Target, an RCK C-terminal domain-containing protein from Actinomycetota: MIIDESREPRLQIDEAEPFRIDGARVIRDIERSTLTDIRRHGAPFELPVGARVTLWAGPNVIFVGKAVDEHHVLDLLSTESDDDLAGDEII

Starting antibody Fv, with heavy (H:) and light (L:) chains each numbered sequentially: VH: QVQLQQSGTELKKPGASVKISCKATGYTITSGFLEWIKQRPGHGLEWIGEIYPKKGYTNYNENFKGKATFTANTSSNTVYMQLSSLTSEDSAVYYCARELRPLFLAYWGQGTLVTVSA VL: DIVMTQSQKFMSTSVGDRVSVTCKASQNIVGVLAWYQEKPGQSPKTLIYSASNRYSGVPDRFTGSASGTDFTLTITNVQSEDLAEYFCQQAFSNTYTFGGGTKLEIK

Modelled complex:
Amino acid sequence: MIIDESREPRLQIDEAEPFRIDGARVIRDIERSTLTDIRRHGAPFELPVGARVTLWAGPNVIFVGKAVDEHHVLDLLSTESDDDLAGDEII
Amino acid sequence: QVQLQQSGTELKKPGASVKISCKATGYTITSGFLEWIKQRPGHGLEWIGEIYPKKGYTNYNENFKGKATFTANTSSNTVYMQLSSLTSEDSAVYYCARELRPLFLAYWGQGTLVTVSA
Amino acid sequence: DIVMTQSQKFMSTSVGDRVSVTCKASQNIVGVLAWYQEKPGQSPKTLIYSASNRYSGVPDRFTGSASGTDFTLTITNVQSEDLAEYFCQQAFSNTYTFGGGTKLEIK
Repeated sequence: MIIDESREPRLQIDEAEPFRIDGARVIRDIERSTLTDIRRHGAPFELPVGARVTLWAGPNVIFVGKAVDEHHVLDLLSTESDDDLAGDEII
Repeated sequence: QVQLQQSGTELKKPGASVKISCKATGYTITSGFLEWIKQRPGHGLEWIGEIYPKKGYTNYNENFKGKATFTANTSSNTVYMQLSSLTSEDSAVYYCARELRPLFLAYWGQGTLVTVSA
Repeated sequence: DIVMTQSQKFMSTSVGDRVSVTCKASQNIVGVLAWYQEKPGQSPKTLIYSASNRYSGVPDRFTGSASGTDFTLTITNVQSEDLAEYFCQQAFSNTYTFGGGTKLEIK
């Protein structure tokens, strides 16, 4: 799913004020979901590792997760039987 | 069958240090964040901080900066917490916990009792 | 820090009853809240994540709900094994905080 400017996207890092971004990409997999390709001012936005990241589309929250590297936020869904790959590289 | 096995009970004197281990089985510690929690009777649960070994990332609750230090040994799949300059306020049960869907603590260790007395 | 307040420290109920444990956040946490159960002599277990999602293996008599900054864990058809302390926890900020806990006694 591509999030572009028409959705009024804002990114929130931890409890800081949300800020406008140009867009991002949300990949929803049955086992895990990823927020990536975040752009601001026409350029890739680099995330602080470990940051809590919330993606807003107008008033609505559409993704919540933690940054696992400078470019990827993970929302990991794990079960007790399928946990062995939960935190490995998804990309 | 994810399990977190913590080291045993510690009896310490004020001013000493203690190092608590948290050995993971059923997953690799580089795959996610591991949290440390303090529990004292009458004070509830207190988050100490977290470690993400893959990136060498640590994040400490401000109240525990200078008190707690996290390290990891990926070869033994074990995370450690060291508590320094122990006082009676450090007497507690300490838990390690694995965070899943980054925002909840799915698997908890059995806890490590630390008692600090003169 | 985000303060999580559980105003009821103790609650008493009977088998078969319905009980609600409440938790209030000091600011908007956008539903990023978990509920934990700690039975005597056991480590905490996750009941609810993201305010209303039951964790795997949790009986459906446990229900989480939210209204603004007010969060509720509701237990229907209370069973004797529900004797425990219940904690809320927010994970919205980079400093996780817990509520003070609510001890549930079963008569």

All the structures and binding effects here, however plausible, were computed rather than measured.

## Step 1: H:S31R

With H:S31R, predicted binding went sharply downward. The serine, in CDR-H1, had made no steady contact with the target, and the arginine variant could not be placed with confidence. Since there was no interaction to lose, the contacts did not explain the drop. The starting design remained the parent.

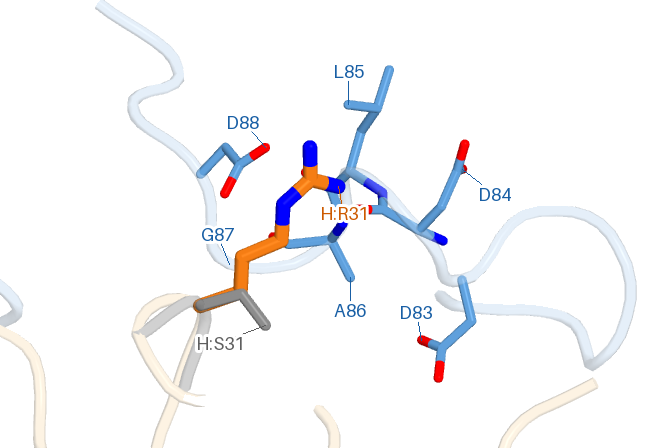
H:S31R laid onto the parent's pose near target D83 to D88, with the old side chain gray, the new one orange and target residues blue. These views use one predicted model apiece and draw its polar contacts as dashes; the description keeps to bonds found in a majority of the models.

## Step 2: L:Y96D

The next replacement was L:Y96D in CDR-L3, and the predicted outcome was a steep decline. The tyrosine had both hydrogen-bonded to target R52 and packed against it. Aspartate offered a complementary charge, but no reliable pose emerged. In this parent, the shorter side chain may have been poorly placed to make up for the lost ring. It was not kept.

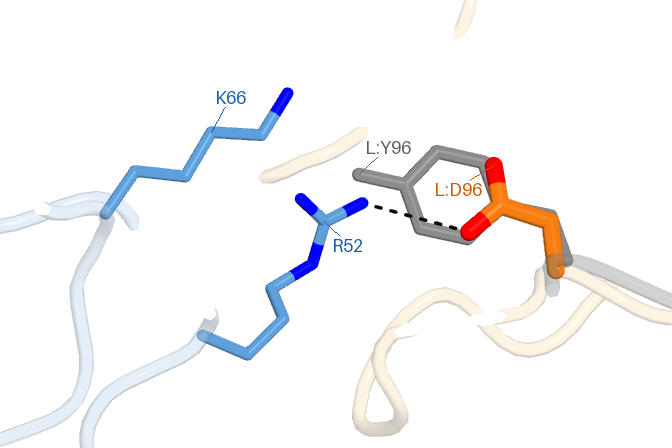
L:Y96D with target R52 and K66.

## Step 3: H:P102R and H:Y107R

With H:P102R and H:Y107R adopted together, the target was predicted to be held more weakly. Both sat in CDR-H3, where the proline had rested against target K66 and L76 and the tyrosine had no consistent contact. The variant's binding mode was uncertain, and neither arginine could be blamed individually. The pair was dropped.

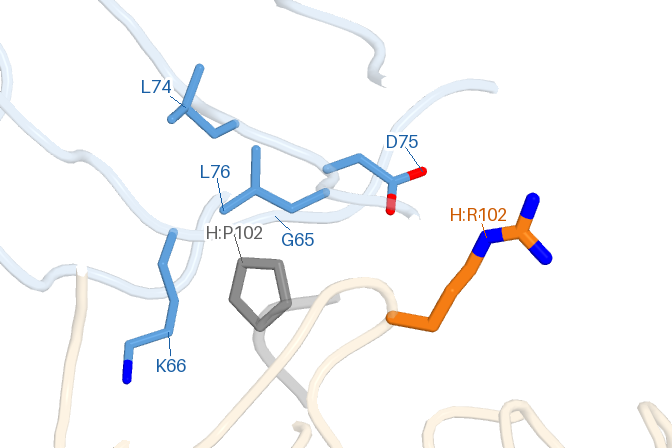
H:P102R laid onto the parent's pose, with target G65, K66, L74, D75 and L76.

## Step 4: H:P102R and L:F92Q

The variant carrying H:P102R and L:F92Q had higher predicted affinity than the parent. Where the proline had packed on target K66 and L76, H:R102 lay against V64 and made a backbone hydrogen bond to D75. In CDR-L3, L:F92 had only grazed target Q12, D14, R52 and T54. The glutamine hydrogen-bonded to the backbone of D14 and packed against D14 and E15, so a polar amide plausibly suited this acidic loop better than a phenyl ring.

The pose also shifted. H:L103 gained packing on target K66, while H:Y52 lost V49 and H:K55 lost both V49 and D69. The different result from step 3 could have come from adding L:Q92, retaining H:Y107, or both. The two replacements went forward together as the new parent.

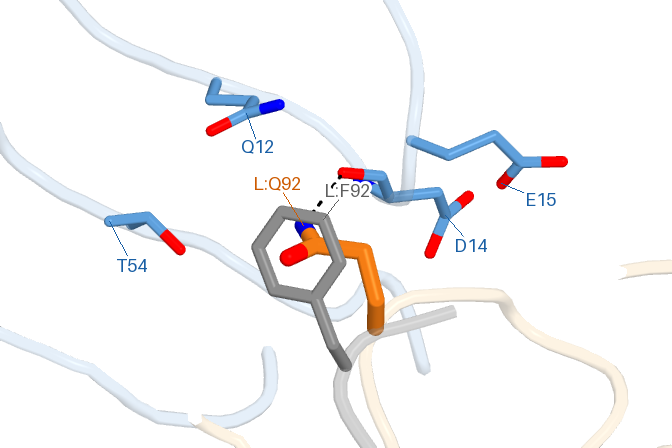
L:F92Q with target Q12, D14, E15 and T54.

## Step 5: H:F33Y

As for H:F33Y, predicted binding suffered badly. This CDR-H1 phenylalanine had packed against target K66, and the tyrosine version had no dependable pose. The only addition was a hydroxyl, which suggested that the spot lacked either room or a hydrogen-bonding partner for it. The phenylalanine stayed.

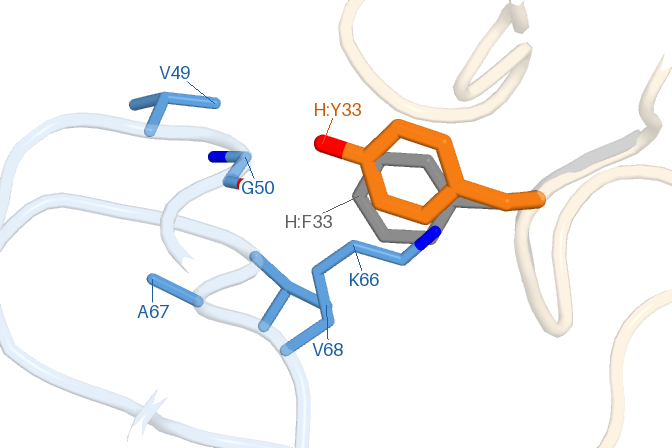
H:F33Y laid onto the parent's pose, with target V49, G50, K66, A67 and V68.

## Step 6: H:L103K

The predicted effect of H:L103K on affinity was strongly detrimental. The CDR-H3 leucine had nestled against target R52, V64, G65 and K66, all strand residues. With lysine, no convincing complex was found. A likely reason was that it removed branched hydrophobic packing and brought a positive charge next to two basic target residues. The parent was unchanged.

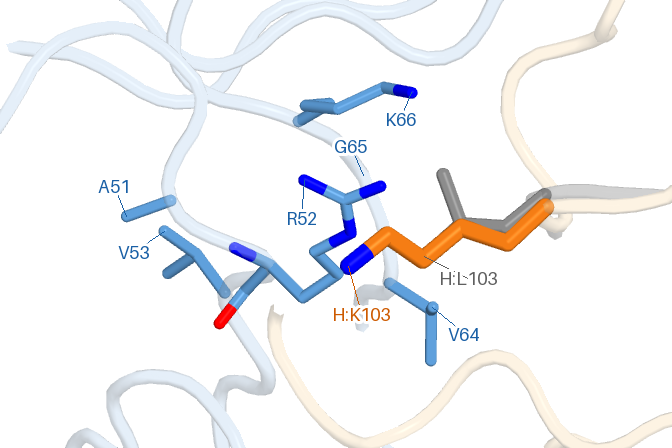
H:L103K laid onto the parent's pose, with target A51, R52, V53, V64, G65 and K66.

## Step 7: H:Y57K

H:Y57K sent predicted binding steeply downward. The CDR-H2 tyrosine had covered target V49 and G50, and the lysine variant could not be positioned reliably. A valine beside a glycine offers a flat ring somewhere to lie, and a flexible, charged side chain was probably a poor substitute. The tyrosine was retained.

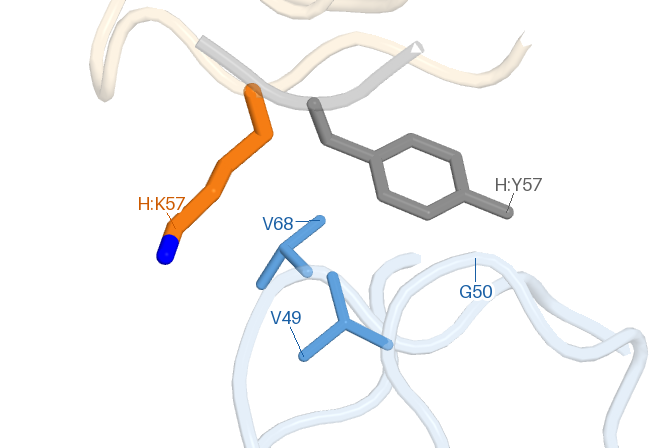
H:Y57K with target V49, G50 and V68.

## Step 8: L:V30G

In CDR-L1, the replacement L:V30G brought a large predicted decline. The valine had packed on target W56, whereas the glycine variant settled into no trustworthy pose. Glycine has no side chain to lay against a tryptophan and can also loosen a loop, and either effect could have mattered. It was discarded.

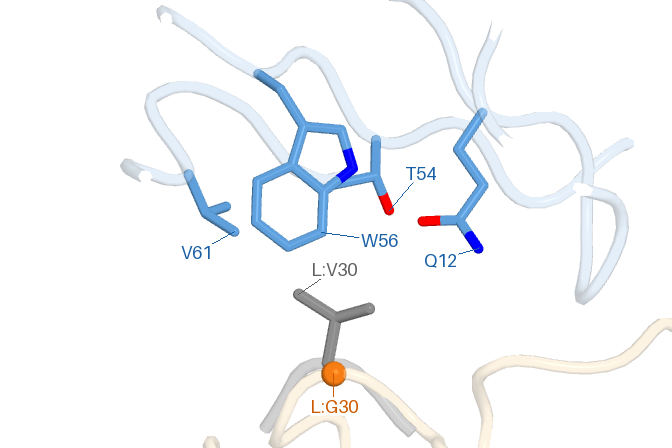
L:V30G laid onto the parent's pose, with target Q12, T54, W56 and V61.

## Step 9: H:S31K and H:E35W

With H:S31K and H:E35W in place, the target was expected to be held far more weakly. H:S31 had only brushed target L76, and the lysine now packed on target E31. H:E35 had formed a salt bridge with target K66, but the tryptophan made no steady contact.

The pose moved, giving H:R101 a hydrogen bond to the backbone of target E31, H:R102 a main-chain hydrogen bond with L76, and H:L103 packing on L76. Meanwhile H:E50 lost its salt bridge to target R52, and H:L103 left V64 and K66. The new contacts apparently did not repay the losses around the two basic residues, though the replacements were not tested separately. Neither was kept.

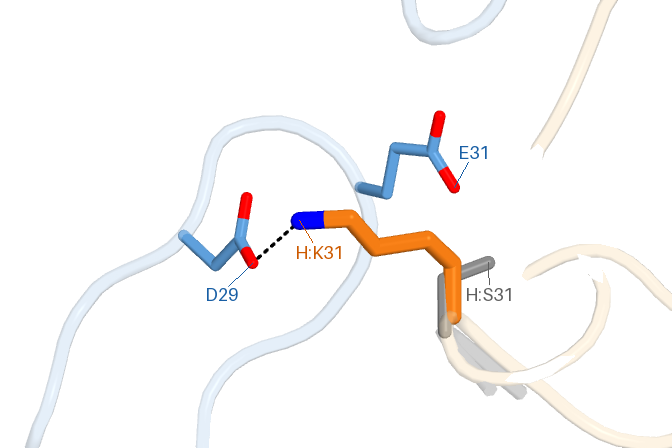
H:S31K with target D29 and E31, the old binder laid onto the new pose.

## Step 10: L:S93R

The L:S93R variant fell far below the parent in predicted affinity. This CDR-L3 serine had made a backbone hydrogen bond to target R52, and with arginine the binding mode became uncertain. A backbone bond depends on the loop's position, which a much larger side chain may have disturbed. The serine stayed.

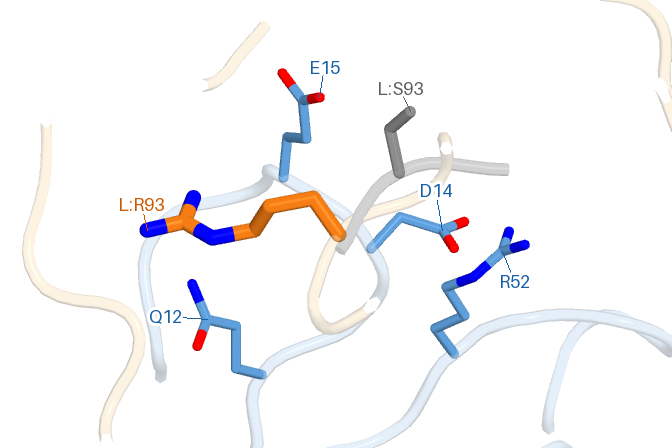
L:S93R with target Q12, D14, E15 and R52.

## Step 11: H:S31H and L:N94W

When it came to H:S31H with L:N94W, predicted binding suffered heavily. H:S31 had been marginal to the interface, near target L76, while L:N94 in CDR-L3 had packed against R52. The variant gave no credible pose. An indole could have crowded the contacts around R52, but its effect could not be separated from the histidine's. Both were dropped.

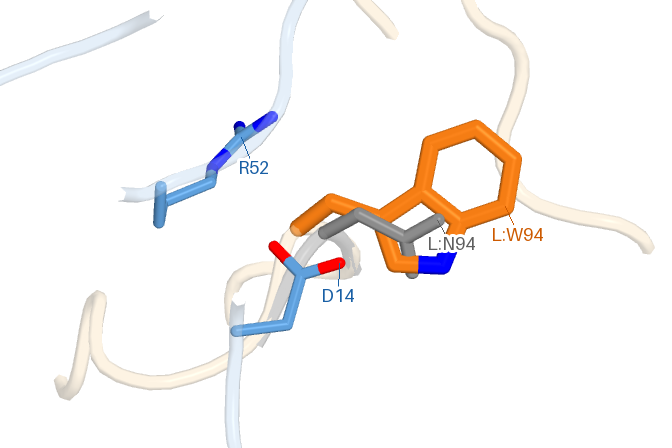
L:N94W laid onto the parent's pose, with target D14 and R52.

## Step 12: L:S93D

For L:S93D, the computed effect on affinity was severely detrimental. Again the serine's backbone bond to target R52 gave way to an unresolved pose. Since both charges had now fared badly here, the simplest inference was that the position needed a small, neutral residue to keep the loop seated. Nearby target D14 and E15 may also have repelled the aspartate. The parent stood.

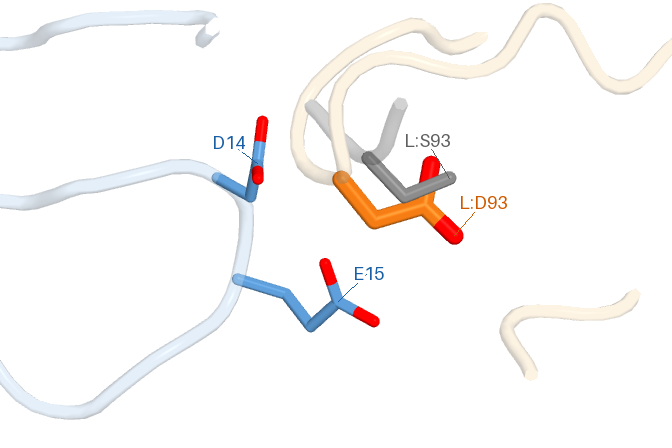
L:S93D laid onto the parent's pose, with target D14 and E15.

## Step 13: H:E35Y

For H:E35Y, the direction of predicted binding was sharply downward. The CDR-H1 glutamate had been paired with target K66, and the tyrosine variant could not be confidently placed. As in step 9, a large neutral ring had displaced a carboxylate, so lost charge pairing, added bulk or both were likely responsible. The glutamate was retained.

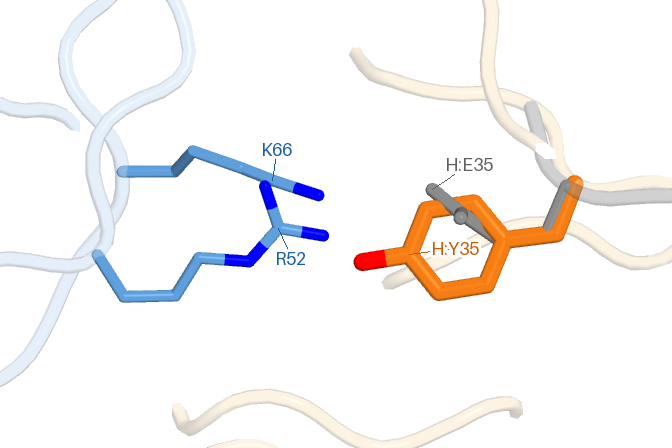
H:E35Y laid onto the parent's pose, with target R52 and K66.

## Step 14: L:Y96D

L:Y96D was made again, now on the parent from step 4, and the predicted outcome was an improvement. Here the tyrosine had hydrogen-bonded to target R52 and K66 and packed on R52. The aspartate formed a salt bridge with R52, and L:A91 gained a backbone hydrogen bond to the same arginine. L:Q92 lost its packing on target D14, and L:N94 its packing on R52.

The same replacement had been far worse in step 2. Presumably the pose that came with H:R102 and L:Q92 put the short carboxylate where it could use its charge. This variant became the parent.

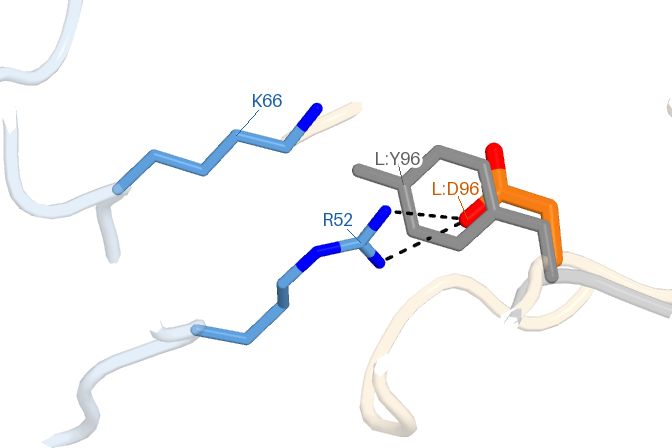
L:Y96D with target R52 and K66.

## Step 15: H:S31R

With H:S31R adopted on this parent, the target was predicted to be held about equally tightly. The serine had skimmed target L74 and L76, while the arginine reached out to pack on L85 and I90. The extra contacts brought no clear benefit, and they did not explain why a replacement so costly in step 1 was now tolerated. It was not carried forward.

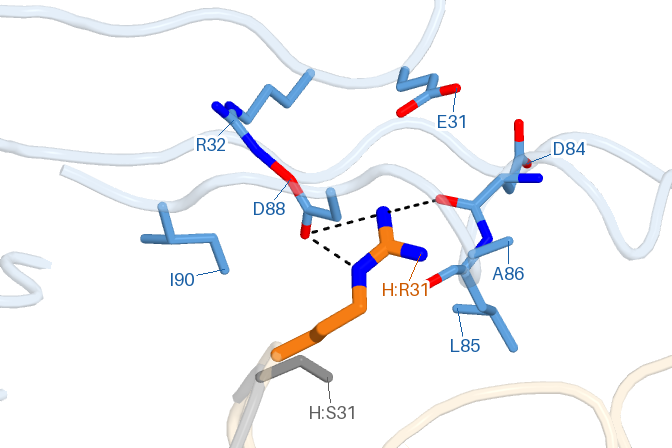
H:S31R with target E31, R32, D84, L85, A86, D88 and I90.

## Step 16: H:L100G

The H:L100G variant rose above the parent in predicted affinity. The CDR-H3 leucine had packed on target L76 and S78, whereas glycine made only glancing contact with D75, L76 and L77. L:A91 also lost its backbone bond to target R52. These contact changes did not account for the gain, although glycine may have relieved crowding or let the loop adopt a more comfortable shape. It was kept in the new parent.

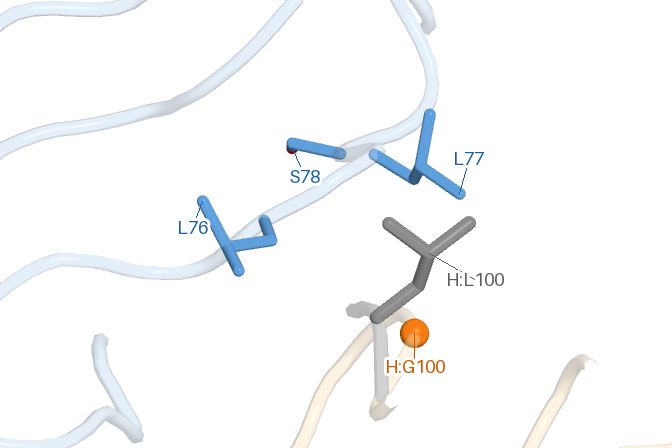
H:L100G with target L76, L77 and S78.

## Step 17: L:Q92F and L:N94S

As for L:Q92F together with L:N94S, predicted binding suffered. Restoring the phenylalanine traded the glutamine's hydrogen bond to the backbone of target D14 for packing on Q12 and E15. L:N94 had made only faint contact with target D14, E15 and R52, and the serine gained a backbone hydrogen bond to E15. The result was consistent with glutamine being useful at L:92, but it did not isolate that residue. Neither replacement was kept.

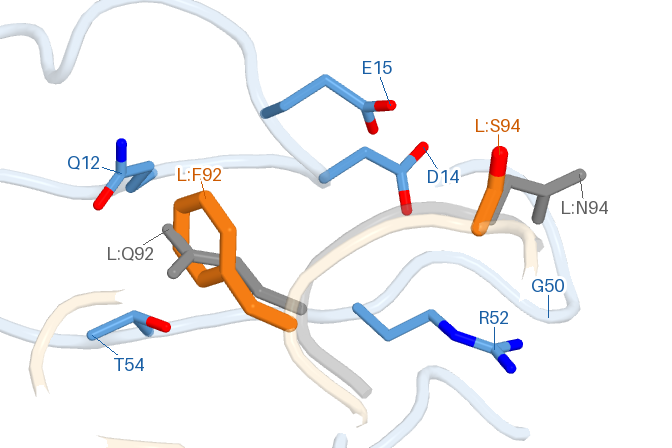
L:Q92F and L:N94S with target Q12, D14, E15, G50, R52 and T54.

## The resulting design

The best design was the one from step 16, carrying H:L100G, H:P102R, L:F92Q and L:Y96D: VH: QVQLQQSGTELKKPGASVKISCKATGYTITSGFLEWIKQRPGHGLEWIGEIYPKKGYTNYNENFKGKATFTANTSSNTVYMQLSSLTSEDSAVYYCAREGRRLFLAYWGQGTLVTVSA VL: DIVMTQSQKFMSTSVGDRVSVTCKASQNIVGVLAWYQEKPGQSPKTLIYSASNRYSGVPDRFTGSASGTDFTLTITNVQSEDLAEYFCQQAQSNTDTFGGGTKLEIK

Its predicted binding was far better than that of the starting design, with moderate confidence in the modelled interface.

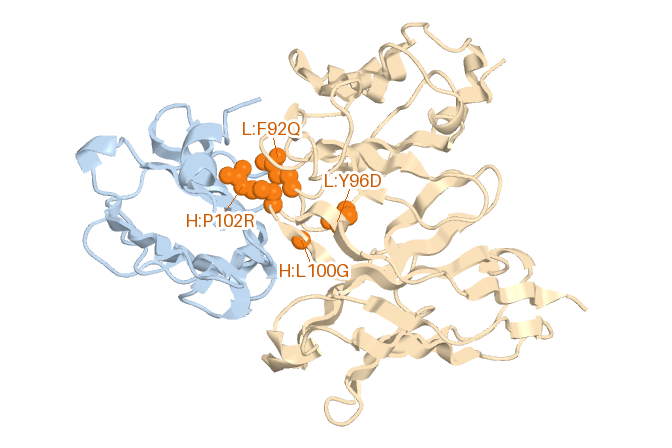
The whole final complex, with the target pale blue, the binder pale orange and side chains that differ from the start as orange spheres.

## What this target wanted

The predictions favored carboxylates around target R52 and K66. H:E35 and H:E99 paired with K66, L:D96 with R52, and H:E50 with both. L:D96 helped only after H:R102 and L:Q92 were in place, so its value depended on the parent.

Around those salt bridges, the predictions favored hydrophobic packing: H:L103 against target R52 and V64 to K66, H:F33 on G50 and K66, H:Y57 on V49 and G50, and L:V30 on W56. In CDR-L3 they favored a small, neutral L:S93 for the backbone bond to target R52 and, less certainly, a polar L:Q92 toward D14. In CDR-H3 they favored glycine at H:100, next to the backbone bonds from H:R101 and H:R102 to target L76 and D75.

The changes to avoid, by these predictions, were aromatics at H:35, a hydroxyl on the H:33 ring, lysine at H:57 or H:103, either charge at L:93, and glycine at L:30. Larger side chains at H:31 never brought a predicted gain, even when they added contacts.